The target is a cyclophilin TM1367-like domain-containing protein from Halobacteria, possibly just one domain of it. Its binding site combines strands bearing aromatic and charged side chains with loops rich in small residues.

Target sequence: MSDLRVTVADRDLEAEWTDDAPETRAALEAALPVAGEATRWGDELYFDLELDAPLENAREAVPEGAIAYWPAGGKLCLFWGPTPASEDGEPRAAAPVTVVGRVTDTEPLDELDGEARVRLENDRQ

The starting binder is a nanobody: QLQLVESGGGLVQAGGSMRLSCAASRNIRIYTLGWHRQAPGKQRELVAKIDFGGTDYADSVKGRFTISRDNTKNTVYLQMNSLKVEDTAVYYCAAEFHYSGETYWGQGTQVTVSS

Structure prediction before any mutation:
């Protein structure tokens, strides 16, 4: 059983919280479920989401599967591969972001075409 | 802050060619890049832009001007061919940040096309 279910278009993915973004996790977890029509930027999808959260251990280079928050502009982001910002093919945000979670298996996203609706919800009972 | 510095402007005969360069102080991969121009007594207008999916040009310069970028040198270029007196203007480099739309501008470089 995972912490989170992430639905991207018609794909269901499992994800887990990280431990190094407690304020962002608390804000996001309290807002669940969240959803939006996400903009595509390379192997990143992001949508508008207003959370009362600071940057926490912010970084531009993020792990594959990262779920991250950009508080300055209120964007929830999902990464699974290179973006236009990437330097060596690594997932990379356009600005420092707080990584709050991680999709455990990103393979279903490899063939995703274009923009998509993204939904996050609590998957533990 | 992103800083942009244009170079390559000057005096050129009509029918001639000129290449403008714009050096950026930071990674340009995260920006939509463009060239704008402002002729005396006119408003600033978009000339060319390059983003993540391609290029776009003002009708008045299509087929004569080419925008390009070199991400390893953090530089954007405007190649201007078949120049006309009407192309005389101050040319400005611009960069628009992807997530926010915030736009940064260079100081401009003068291009003067003589007949």

The target's strands contribute R40, W41, E44, Y46, W70, K75, C77 and F79, and its loops add G42, P84 to E87, A93 to A95 and G114. Numbering is sequential along each chain and follows no antibody scheme. All structures here are predicted, and the outcomes are computed from them rather than measured.

What happens with R29S, which shortens a binder CDR1 residue resting on target A85? Predicted binding is reduced, and the starting design remains the incumbent, the best so far. The variant cannot be placed reliably, but serine may lack the reach or charge this loop suits.

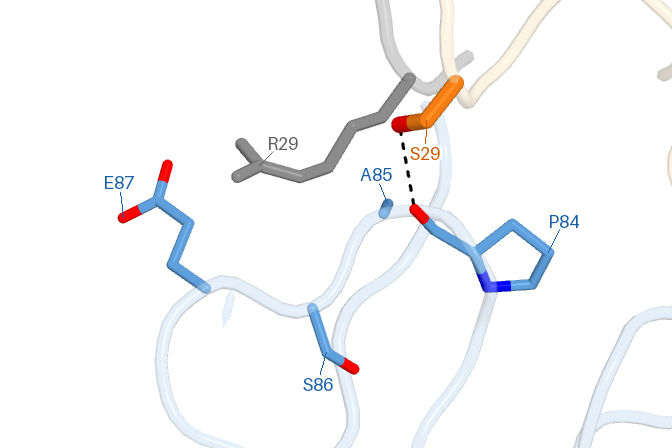
R29S near target P84, A85, S86 and E87, with the old side chain gray, the new one orange and target residues blue. These views use one predicted model apiece and draw its polar contacts as dashes; the text goes by what most predictions agree on, which may be fewer bonds.

In CDR3, H98 touches target W41 and Y46 and hydrogen-bonds to the latter, so how does H98F fare? It brings a predicted loss. With no trustworthy model of the complex, one can only suspect that the larger ring fits poorly.

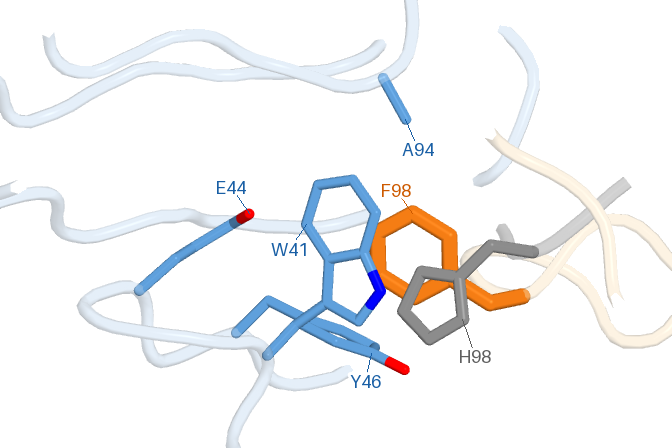
H98F with target W41, E44, Y46 and A94.

What does G53R do in CDR2, where the glycine has no steady contact with the target? Predicted binding is improved, and this variant becomes the incumbent. R53 only grazes target R40, a like charge, which hardly explains the gain. The effect may be indirect: binder R29 gains a salt bridge to target E87, I30 meets target W41, and H98 adds a backbone hydrogen bond to target Y46.

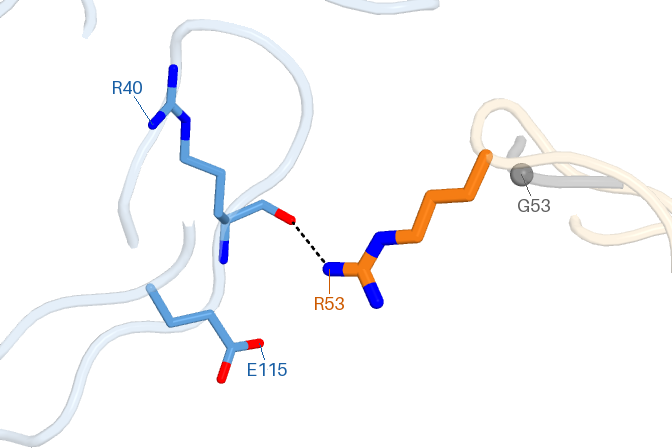
G53R with target R40 and E115.

Next door, F52 lies against target W41 and P84, so what follows from F52L? The predicted loss is large, and no dependable binding arrangement emerges. Leucine is also hydrophobic, which suggests that this patch needs a broad, flat ring.

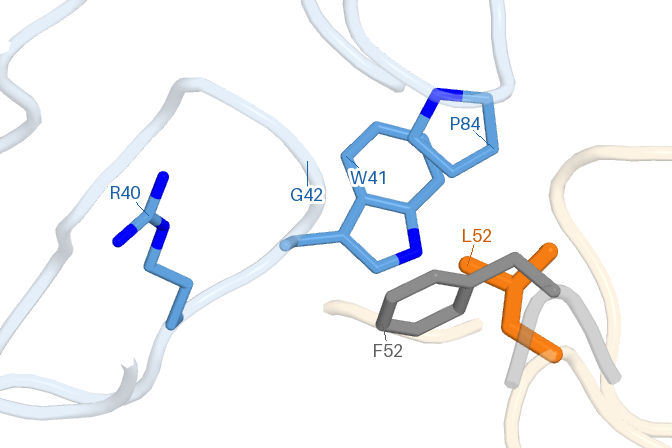
F52L with target R40, W41, G42 and P84.

How about Y99V, at a CDR3 tyrosine that touches target E44, Y46, W70, A94 and A95 and hydrogen-bonds to E44 and the A94 backbone? Predicted binding is sharply reduced. The new contacts are uncertain, but valine has neither the length nor the hydroxyl that probably sustains this network.

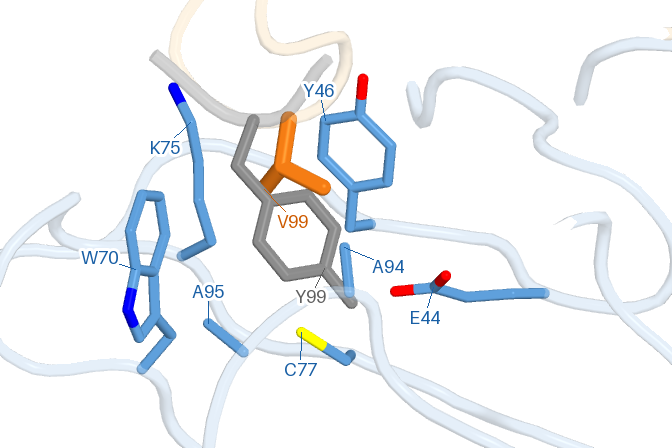
Y99V with target E44, Y46, W70, K75, C77, A94 and A95.

What if F52W replaces the phenylalanine lying on target W41 and P84? This step gives a large predicted gain and a new incumbent. W52 keeps both contacts and extends to target R40 and G42. Its wider ring system probably covers the patch more fully, outweighing the loss of binder R29's salt bridge.

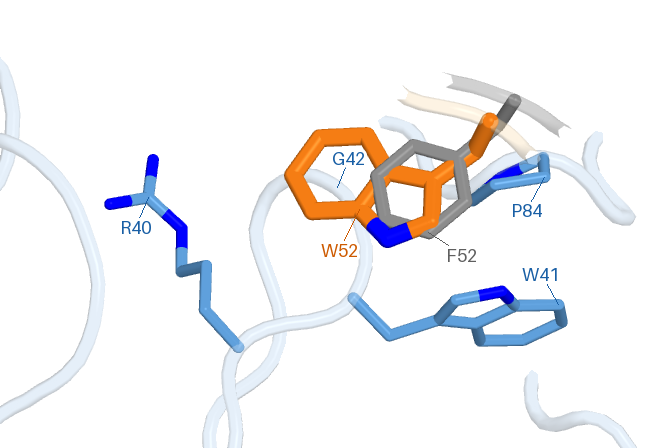
F52W with target R40, W41, G42 and P84.

With that tryptophan spanning target R40, W41, G42 and P84, where does W52M lead? It leads to a large predicted loss, with the binder's placement unresolved. A flexible, sulfur-containing chain seems no better a substitute for an aromatic face than leucine.

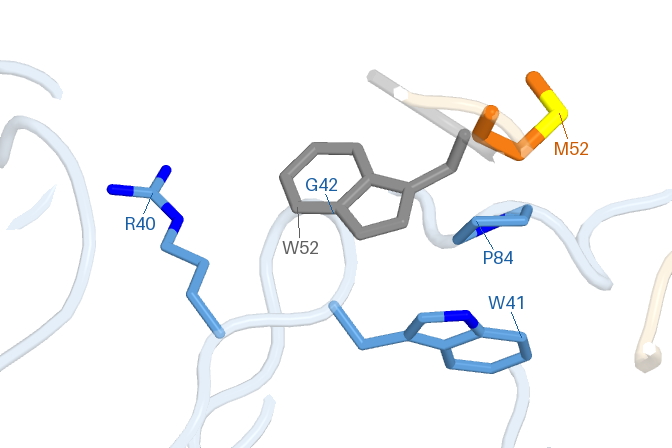
W52M with target R40, W41, G42 and P84.

Binder R29 now touches target P84 and hydrogen-bonds to the S86 backbone, so what comes of R29K? Predicted binding is essentially unchanged, and the incumbent keeps arginine. Lysine preserves both interactions and also meets target A85, so either long, positive side chain appears to serve.

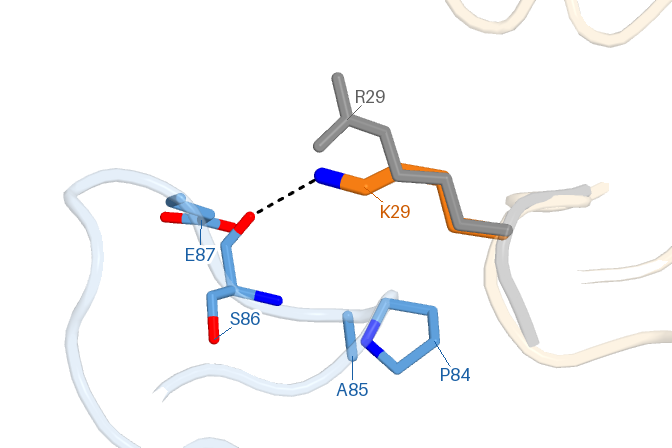
R29K with target P84, A85, S86 and E87.

How does the design respond to F97W, which enlarges a CDR3 ring resting on target W70 and A94? Predicted binding is reduced. W97 adds target A95 to those contacts, but binder H98 loses a hydrogen bond to target Y46, Y99 loses its bond to the target A94 backbone, and S100 leaves target W70. The extra bulk probably displaces its neighbors.

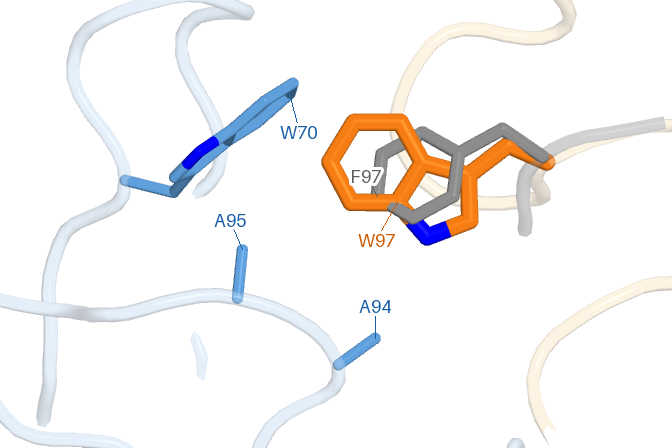
F97W with target W70, A94 and A95.

What about H98L, where histidine sits against target W41 and Y46 and bonds to Y46 through both side chain and backbone? The result is a predicted gain, and the replacement is carried forward. L98 keeps the packing and the backbone bond and reaches target A94. Binder W52 also gains a hydrogen bond to the target R40 backbone, while Y99 meets target K75 and C77. Given the phenylalanine result, compact nonpolar packing seems to matter more here than a ring or a side-chain hydrogen bond.

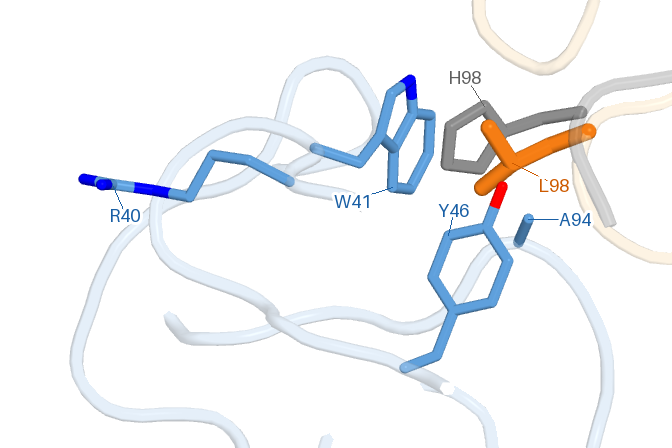
H98L with target R40, W41, Y46 and A94.

Now that W52 bonds to the target R40 backbone as well as covering R40, W41, G42 and P84, what does W52F do? Predicted binding is greatly reduced. Phenylalanine reaches only target W41 and P84, and binder L98 loses its backbone bond to target Y46. Tryptophan may therefore help seat CDR3 too.

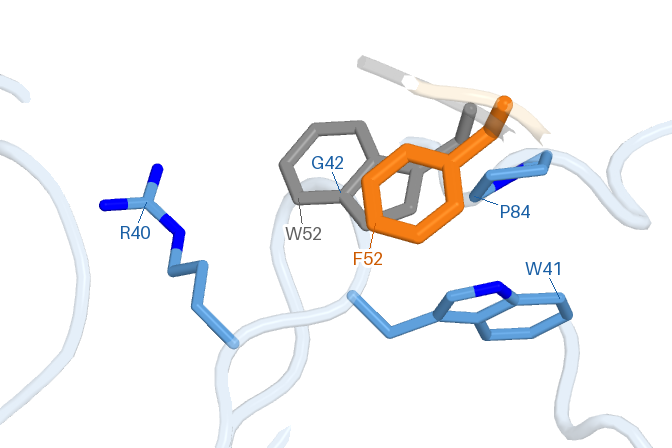
W52F with target R40, W41, G42 and P84.

How does Y99V fare in this incumbent, where the tyrosine has its earlier contacts and hydrogen bonds plus target K75 and C77? Again the predicted loss is large, and the complex cannot be modelled with confidence. The neighboring leucine apparently cannot make up for the missing tyrosine.

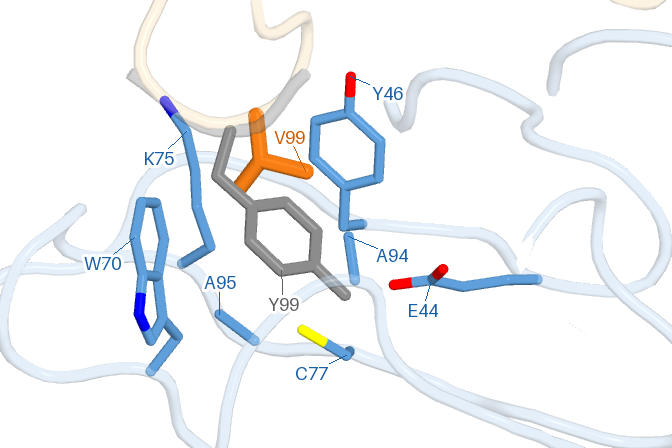
Y99V with target E44, Y46, W70, K75, C77, A94 and A95.

What happens when R53D reverses the charge of a residue that brushes target R40, G114 and E115? This step yields a predicted loss. D53 makes no lasting contact, and binder W52 loses its hydrogen bond and its packing with target R40 and G42. Arginine may help position the tryptophan, or aspartate may be repelled by target E115.

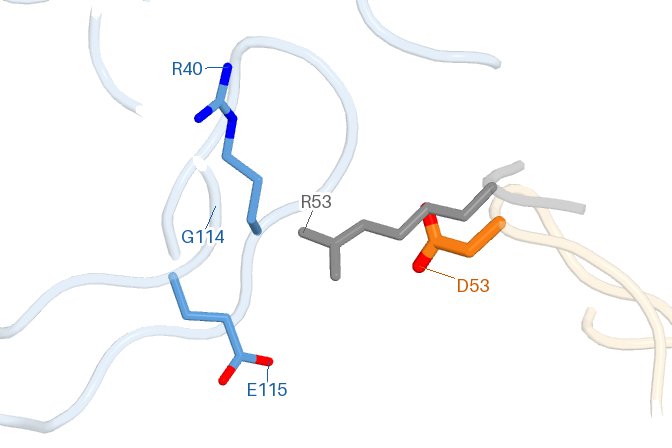
R53D with target R40, G114 and E115.

L98 touches target W41, Y46 and A94 and has a backbone bond to Y46, so what does moving its branch point with L98I do? Predicted binding is improved, making this the incumbent. I98 has the same partners, while binder Y99 loses target K75 and C77, so the contacts do not explain the gain. Branching nearer the backbone might steady the loop or fit more snugly.

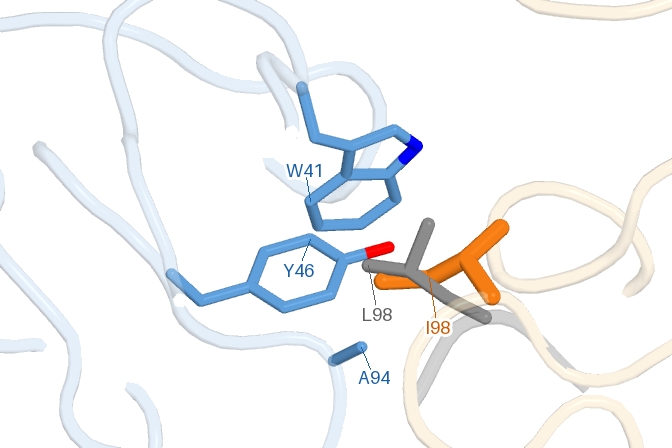
L98I with target W41, Y46 and A94.

What of Y99A, when the tyrosine lies against target E44, Y46, W70, A94 and A95 and hydrogen-bonds with E44, K75 and A94? A large predicted loss follows. Alanine retains only target W70, and binder W52 loses its bond to the target R40 backbone. As with valine, a short side chain seems unable to bridge the strands and the loop.

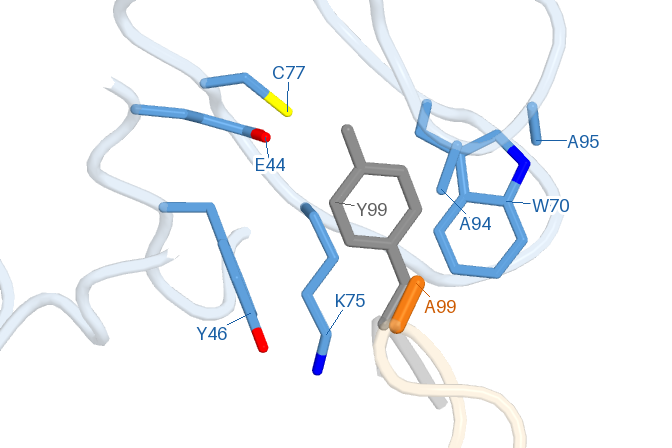
Y99A with target E44, Y46, W70, K75, C77, A94 and A95.

What is the effect of S100D, which puts a negative charge on a CDR3 residue touching target W70? Predicted binding is about unchanged, so serine stays. Aspartate still meets W70, while binder Y99 loses target A95. The charge seems to find no useful partner.

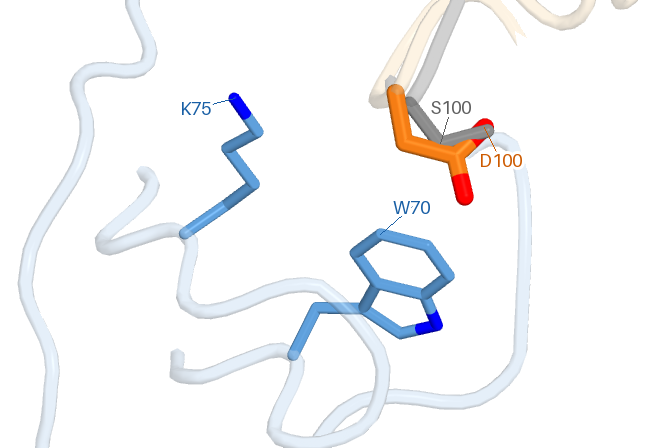
S100D with target W70 and K75.

The best design in this series carries F52W, G53R and H98I, and its predicted binding is greatly improved over the start, with a confidently modelled interface.

Final sequence: QLQLVESGGGLVQAGGSMRLSCAASRNIRIYTLGWHRQAPGKQRELVAKIDWRGTDYADSVKGRFTISRDNTKNTVYLQMNSLKVEDTAVYYCAAEFIYSGETYWGQGTQVTVSS

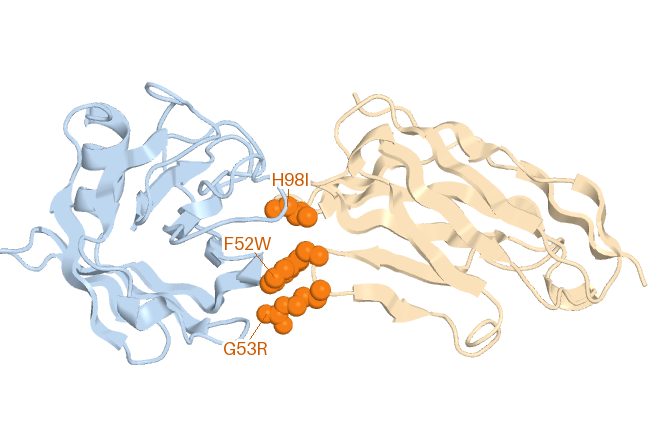
The whole final complex, with the target pale blue, the binder pale orange and side chains that differ from the start as orange spheres.

The predictions favor a binder anchored by two aromatic residues. Tryptophan at 52 covers target R40, W41, G42 and P84, while tyrosine at 99 lies against target Y46 and W70 and hydrogen-bonds to E44 and the A94 backbone. Binder position 98 does best with a branched aliphatic side chain, isoleucine ahead of leucine, against target W41, Y46 and A94.

Around this core, binder I30 and F97 add nonpolar packing, and arginine is favored at 53 despite lying near the like charge of target R40. Binder position 29 accepts arginine or lysine, though it is not among the final design's contacts, and 100 tolerates serine or aspartate. The predictions argue against shrinking either anchor, enlarging the rings at 97 or 98, or placing serine at 29 or aspartate at 53.